# Fitting a nanobody to a Flammeovirga lipoprotein

A lone arginine stands among the mostly β-strand residues of this site on a Flammeovirga lipoprotein, alongside lysines, acidic groups and hydrophobic side chains.

Target sequence: MNCRFLFYTLLSLITISLFTTCSDDEHQMVFEKIITSEPTLVENGEIIQFVDSTVLKLNIEEEKVFGEFDWNTSNTERISGKLIGTIHDNVIKAICSYEQGGSLIREEKVIKLGKNFAHFRIGGKMKLQDGVYLYSSNDENVEYGAKIPRKF

Starting nanobody: QVQLQESGGGLVQAGGSLRLSCTASGRTDGIFVMGWFRQAPGKDREFVAAIDWFSDITDNAGSVKGRFTISRDNAKNTVYLQMNSLKPEDTAVYYCAAEKVEPGRDLNIIIYWGQGTQVTVSS

Backbone model:
């Protein structure tokens, strides 16, 4: 357990920093990829820059996976979801739950972990089963998208 | 294993209110939806309401929309069903349900059920 003792006193002459903080995120992995366009000056004098941001946070305990997925682009509705699932042979299969257009969406995400990156399965047929969109195809021919570098 | 324990059922006059509770115990990590179903005598079990375990998004059957409100308290592993403006046709055994992801090579979703609590609405 990598806890740092951090204790603050707001009195001007004494800095005493001692309290045990144990972050629940101590073993959390964070993957982040931010893609930006060159800034563009538009006719009304504004400067616009397209941003495509992906943040994936994962906590893995034995075979269990809990996480957060945030995908924000300049052109689409932001997806901010919770992940719950399992990991086997560095492949995560999880239900991602998020709101889109006022409706709750639950869909399977397949994530392959490398040493210093993660990437999502792309493509494949899905079907609705018990309120969750699940992949219906065999995993042997799975294609993965862009690598998302690990930050922490 | 997950155990679901309902409480709060009983006899109430038409127009009255009742609040059901359901507490999950055991291996509750992996639950992602909790909700309520009901079964009246001689009828099939029917969906009543559900709530996402990670947000406040809910779904209600049309027959109870506007009268029943589902809510959650994750710290207590508990879901609540506030039932207002009760009608005799709401009389049923109310079952708590939870959907859970179980560990495994593939994504495995299991539904757990409570034993039920009787709600009786007199005219």
């Amino acid at each position: 357990m990598n806890c740092r003792f951090l204790f603050y006193t707001l009195l001007s002459l004494i800095t005493i920093s001692l309290f045990t903080t144990c972050s629940d995120d101590e073993h959390q992995m964070v993957f982040e990829k931010i893609i930006t366009s060159e800034p563009t000056l538009v006719e009304n004098g504004e400067i616009i820059q397209f941003v495509d941001s992906t943040v994936l946070k994962l906590n893995i305990e034995e075979e269990k996976v809990f996480g957060e997925f945030d995908w924000n682009t300049s052109n689409t509705e932001r997806i901010s979801g919770k992940l719950i699932g399992t990991i086997h042979d560095n492949v995560i299969k999880a239900i991602c739950s998020y709101e889109q257009g006022g409706s709750l969406i639950r869909e399977e995400k397949v994530i392959k972990l490398g040493k210093n990156f993660a990437h999502f399965r792309i493509g494949g047929k899905m079907k609705l089963q018990d309120g969750v969109y699940l992949y219906s195809s065999n995993d042997e021919n799975v294609e993965y998208g862009a690598k998302i570098p690990r930050k922490f | 294993q997950v155990q679901l324990q309902e409480s709060g059922g009983g006899l109430v006059q038409a127009g009255g209110s009742l609040r059901l509770s359901c507490t999950a115990s055991g291996r509750t990590d992996g639950i992602f939806v909790m909700g309520w179903f009901r079964q009246a005598p001689g009828k099939d079990r029917e969906f009543v309401a559900a709530i996402d375990w990670f947000s406040d998004i809910t779904d209600n059957a049309g027959s109870v929309k506007g009268r029943f409100t589902i809510s959650r308290d994750n710290a207590k592993n508990t879901v609540y069903l506030q039932m207002n403006s009760l009608k005799p046709e709401d009389t049923a055994v109310y079952y708590c349900a939870a959907e859970k992801v179980e560990p495994g090579r593939d994504l495995n979703i299991i539904i757990y059920w409570g034993q039920g609590t009787q709600v009786t609405v007199s005219s």

Nothing here is measured in a lab: structures and outcomes alike come from computer prediction. Each step mutates the template, meaning the best design so far. Numbering runs sequentially along each chain, without an antibody scheme, and residues belong to the binder unless marked as the target's.

## The three binding loops

Step 1. The starting design has no reliable pose, so the contacts of Ile57 in CDR2 are unknown. Is binding weaker or stronger with p.Ile57His?

Result: Stronger, by prediction, and this becomes the template. His57 rests against target Leu104, perhaps because its ring can cover a hydrophobic side chain while tolerating polar surroundings.

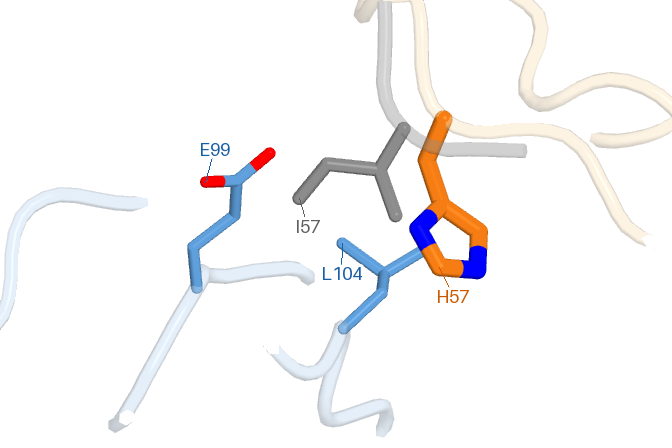
p.Ile57His near target Glu99 and Leu104, with the old side chain gray, the new one orange and target residues blue. These views use one predicted model apiece and draw its polar contacts as dashes; the discussion ignores those that don't recur across predictions.

Step 2. Phe32 in CDR1 touches target Ile95 and Arg106, while Leu107 in CDR3 lies against target Lys93, Ala94, Ile95 and Glu108. What are p.Phe32Ile and p.Leu107Tyr together likely to do to binding?

Result: Likely diminish it greatly. No dependable pose remains. Both mutations reshape hydrophobic contacts, and their effects cannot be separated.

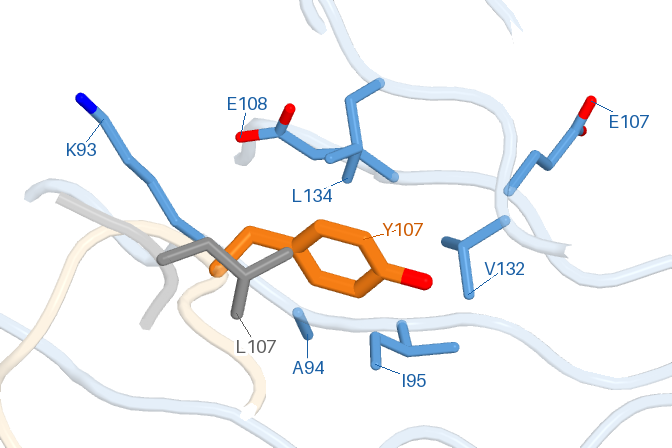
p.Leu107Tyr overlaid on the template's pose, near target Lys93, Ile95 and Glu108.

Step 3. Phe54 in CDR2 leans on target Lys82 and Ile84. Is p.Phe54Arg bad news for binding?

Result: Yes, predicted binding suffers, and the pose becomes uncertain. A positive charge probably sits poorly beside a lysine and an isoleucine.

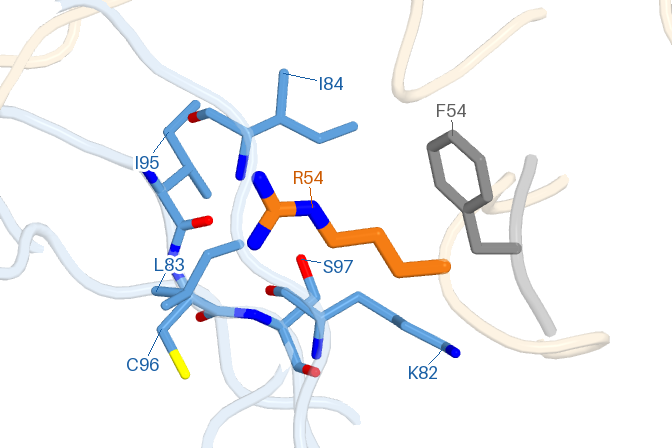
p.Phe54Arg overlaid on the template's pose, near target Lys82 and Ile84.

Step 4. Leu107 covers the target's Lys93 to Ile95 stretch and its Glu108. Is the binder weaker or stronger with p.Leu107His alone?

Result: Much weaker in the prediction, with no trustworthy pose. A flat, polar ring seems a poor substitute for leucine's branched hydrocarbon here.

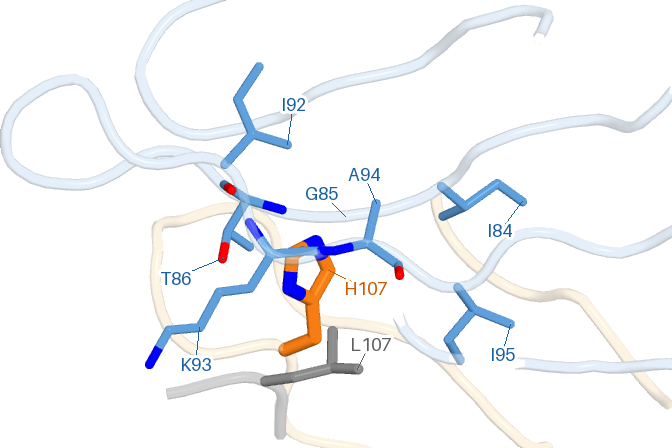
p.Leu107His overlaid on the template's pose, near target Lys93, Ala94 and Ile95.

Step 5. Ser55 in CDR2 just grazes target Glu99 and Leu104. What is p.Ser55Arg likely to do?

Result: Predicted binding drops sharply, and the binder finds no settled placement. Despite the nearby glutamate, arginine may be too bulky for this position.

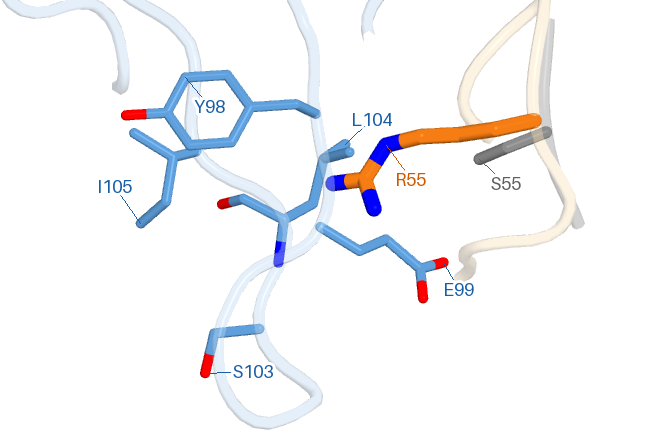
p.Ser55Arg overlaid on the template's pose, near target Glu99 and Leu104.

Step 6. Gly30 in CDR1 lightly brushes target Phe66 and Ile84. Does p.Gly30Pro spell trouble?

Result: Yes, modelled binding weakens and the pose is unreliable. Proline restricts the backbone and may exclude a shape this loop needs.

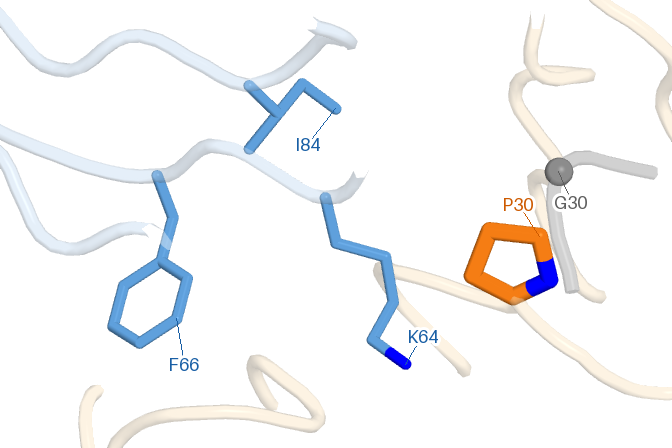
p.Gly30Pro near target Lys64, Phe66 and Ile84.

Step 7. Asp52 in CDR2 forms a salt bridge with target Arg106 and, like His57, touches target Leu104. Arg105 in CDR3 meets target His88. Is binding weaker or stronger with p.Asp52Phe, p.His57Ile and p.Arg105Glu?

Result: Far weaker, as computed, with no credible pose. The set removes a salt bridge, undoes step 1 and reverses a charge, any of which could contribute.

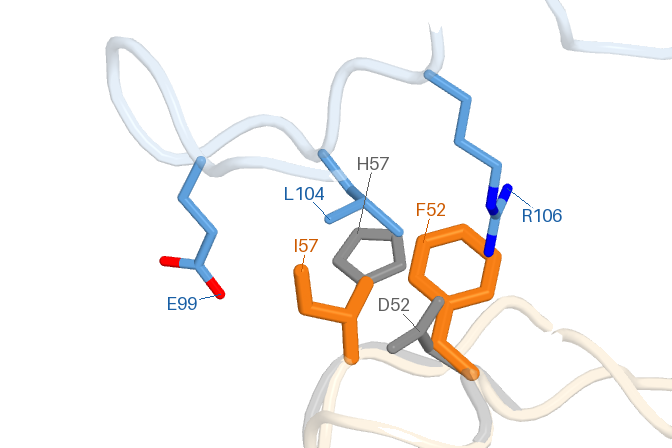
p.Asp52Phe and p.His57Ile overlaid on the template's pose, near target Glu99, Leu104 and Arg106.

Step 8. Asp29 in CDR1 pairs with target Lys64, Gly30 skims target Phe66 and Ile84, and Leu107 occupies the patch around target Ile95. What are p.Asp29Gly, p.Gly30Ile and p.Leu107Gln likely to do?

Result: Likely diminish binding severely, leaving no clear pose. Losing a charge pair and making position 107 polar are both plausible causes, though neither is isolated.

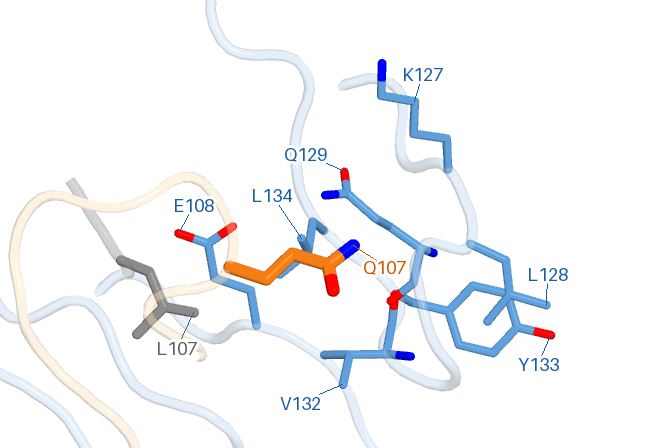
p.Leu107Gln overlaid on the template's pose, near target Glu108, Val132 and Leu134.

## CDR3 and CDR2 along the strands

Step 9. The template still carries only p.Ile57His, and its Arg105 lies against target His88. Is p.Arg105Lys bad news?

Result: No, good news: predicted binding rises, and the mutation is kept. Lys105 retains both the charge and the contact with target His88, so the contacts do not explain the gain.

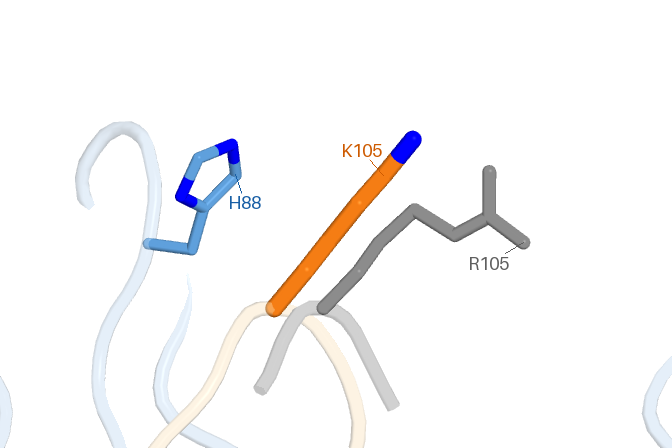
p.Arg105Lys beside target His88.

Step 10. In this template Phe54 touches target Ile84, while Ser55 and CDR3's Ile110 have no consistent partner. Is binding weaker or stronger with p.Phe54Leu, p.Ser55Thr and p.Ile110Val?

Result: Stronger, by prediction, and all three join the template. Leu54 meets target Lys82, Ile84 and Ser97. Thr55 also reaches that serine, and Asp52 gains a hydrogen bond to it, while Val110 makes no lasting contact. CDR2 may now sit more snugly, but no single mutation can take the credit.

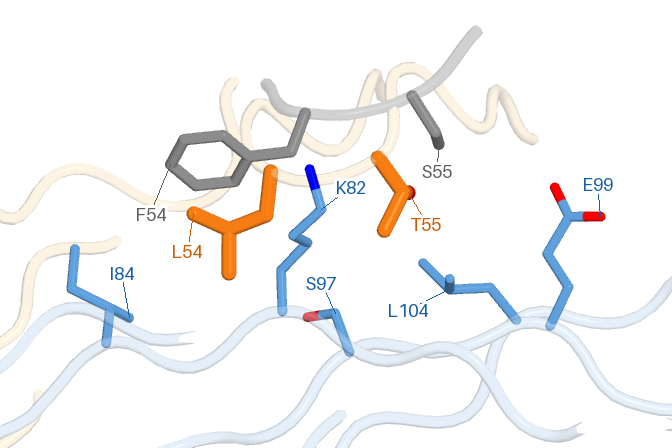
p.Phe54Leu and p.Ser55Thr near target Lys82, Ile84, Ser97 and Leu104.

Step 11. Ile111 in CDR3 rests on target Asp130, in a loop. What is p.Ile111Arg likely to do?

Result: Likely diminish binding. Arg111 only grazes the aspartate, forming no salt bridge. The Gly104 backbone gains a hydrogen bond to target Glu63, but Phe32 loses target Val132 and Ile109 loses target Leu134. The lost hydrophobic packing probably outweighs the new bond.

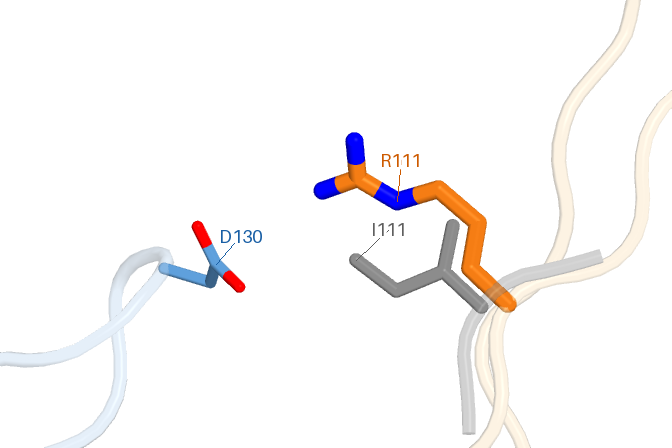
p.Ile111Arg beside target Asp130.

Step 12. Leu107 still contacts target Lys93, Ala94, Ile95 and Glu108. Is p.Leu107Lys bad news?

Result: Yes, expected binding suffers badly, and no convincing pose survives. Lysine could in principle pair with the glutamate, but this spot appears to call for a compact, nonpolar side chain.

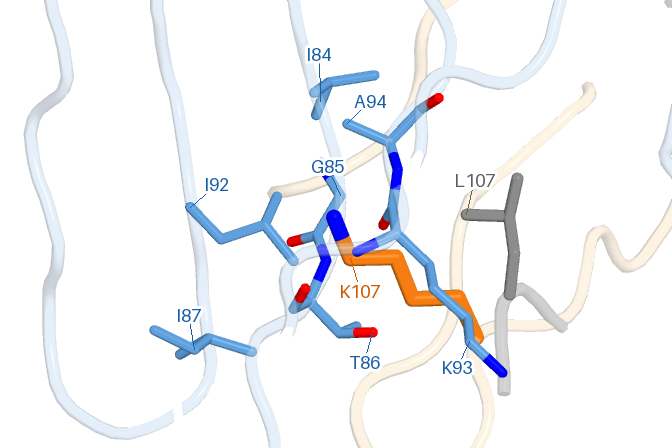
p.Leu107Lys overlaid on the template's pose, near target Thr86, Lys93 and Ala94.

## Around target Ile84

Step 13. Leu54 nestles against target Lys82, Ile84 and Ser97. Is the binder weaker or stronger with p.Leu54Trp?

Result: Much weaker, as modelled. Trp54 keeps target Lys82 and Ile84 but trades the serine for target Phe66. Asp52 loses its hydrogen bond to target Ser97, Phe32 leaves target Ile84, and Val33 leaves target Arg106. The large ring may push its neighbors out of place.

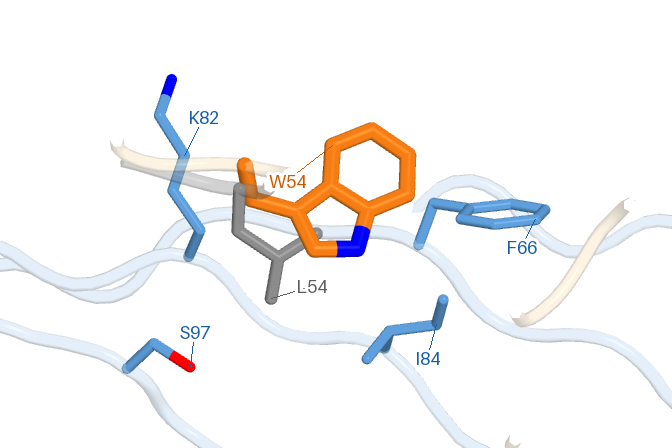
p.Leu54Trp near target Phe66, Lys82, Ile84 and Ser97.

Step 14. Gly30 makes only glancing contact with target Ile84. What is p.Gly30Phe likely to do to binding?

Result: Likely nothing, and the template stays. Phe30 lies against target Lys64 and Ile84, but Phe32 loses its contact with that isoleucine, so gain and loss may cancel.

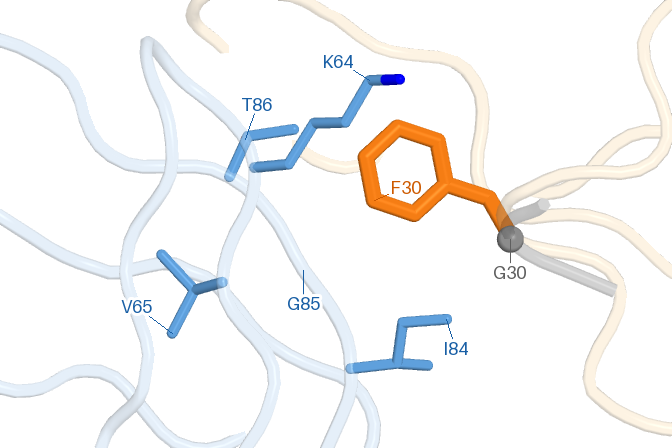
p.Gly30Phe near target Lys64 and Ile84.

Step 15. Leu54, which touches target Lys82, Ile84 and Ser97, is swapped for its isomer. Does p.Leu54Ile hurt binding?

Result: Yes, predicted binding falls. Ile54 keeps the first two contacts but misses the serine. Asp29 gains packing against target Lys64, while Phe32, Val33 and Asp52 suffer the same losses as in step 13. Since size is unchanged, branching closer to the backbone is the likely problem.

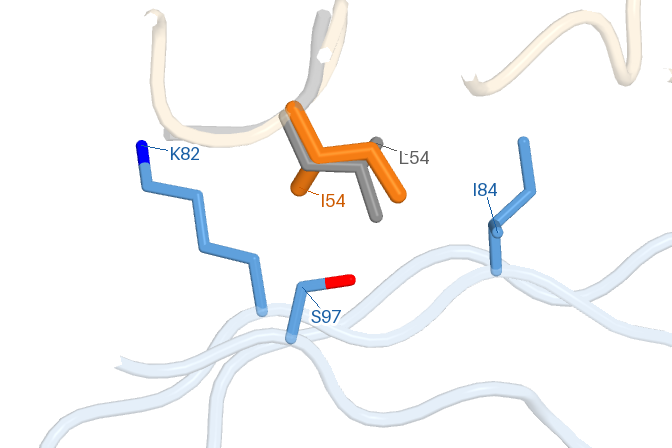
p.Leu54Ile near target Lys82, Ile84 and Ser97.

## The middle of CDR3 and the start of CDR2

Step 16. In CDR3, the Gly104 backbone hydrogen-bonds to target Thr86, and Asn108 has no regular target contact. Is binding weaker or stronger with p.Gly104Thr and p.Asn108Lys?

Result: Neither, by prediction, so the template is unchanged. The Thr104 backbone bonds to both target Thr86 and His88, and Lys108 finds no stable partner. An extra hydrogen bond may add little when it replaces one to water.

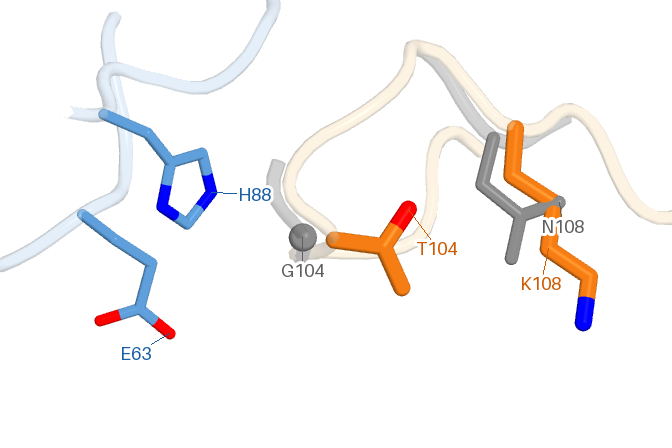
p.Gly104Thr and p.Asn108Lys with target Glu63 and His88.

Step 17. Neither Trp53 in CDR2 nor Asn108 consistently touches the target. What are p.Trp53Leu and p.Asn108Lys likely to do?

Result: Likely enhance binding, and both are kept. Neither new side chain holds a target contact, but the pose shifts and Pro103 meets target Glu63. The effect seems indirect, and neither mutation is tested alone.

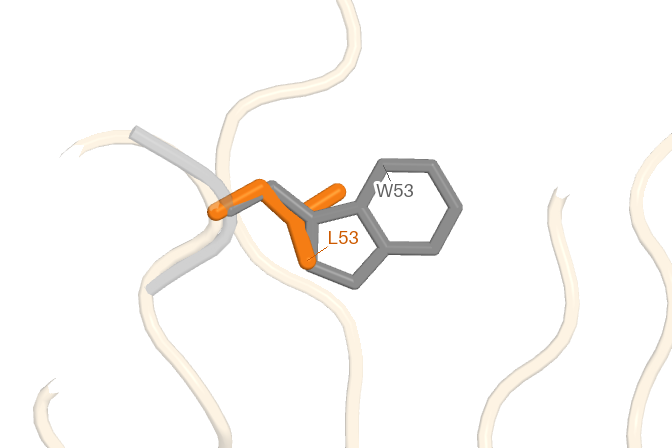
p.Trp53Leu, with no target residue close enough to draw.

Step 18. Asp52 hydrogen-bonds to target Ser97, touches target Leu104 and forms a salt bridge with target Arg106. Asp106 in CDR3 forms another with target Lys93. Are p.Asp52Leu and p.Asp106Gly bad news?

Result: Yes, computed binding suffers heavily, and the pose is no longer well defined. Removing both salt bridges is the probable cause, though the share of each is unknown.

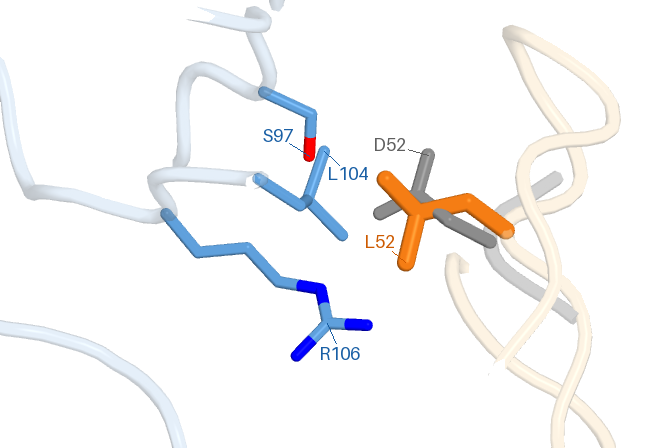
p.Asp52Leu overlaid on the template's pose, near target Ser97, Leu104 and Arg106.

## The whole interface

The best design comes from step 17 and carries p.Trp53Leu, p.Phe54Leu, p.Ser55Thr, p.Ile57His, p.Arg105Lys, p.Asn108Lys and p.Ile110Val. Its interface is modelled with confidence, and its predicted binding is far better than the starting design's.

Final sequence: QVQLQESGGGLVQAGGSLRLSCTASGRTDGIFVMGWFRQAPGKDREFVAAIDLLTDHTDNAGSVKGRFTISRDNAKNTVYLQMNSLKPEDTAVYYCAAEKVEPGKDLKIVIYWGQGTQVTVSS

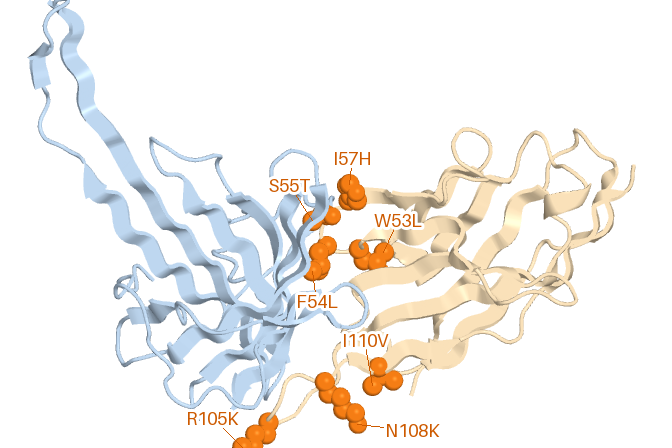
The final complex, with the target pale blue, the binder pale orange and side chains that differ from the start as orange spheres.

The predictions favor a hydrophobic center, with Phe32, Val101, Leu107 and Ile109 gathered on target Ile95. Around it, Asp29, Asp52 and Asp106 pair with target Lys64, Arg106 and Lys93, respectively, although these aspartates are only ever replaced alongside other mutations.

In CDR2, they favor leucine at 54 against target Ile84 and Ser97, a small side chain such as threonine at 55, and histidine at 57, which ends up covering target Leu104 and hydrogen-bonding to target Glu99. In CDR3, lysine is preferred to arginine at 105, beside target His88.

They disfavor polar or charged replacements for Leu107, arginine at 54, 55 or 111, tryptophan or isoleucine at 54, and proline at 30. On this surface, a new contact tends to bring no predicted benefit when it costs existing packing.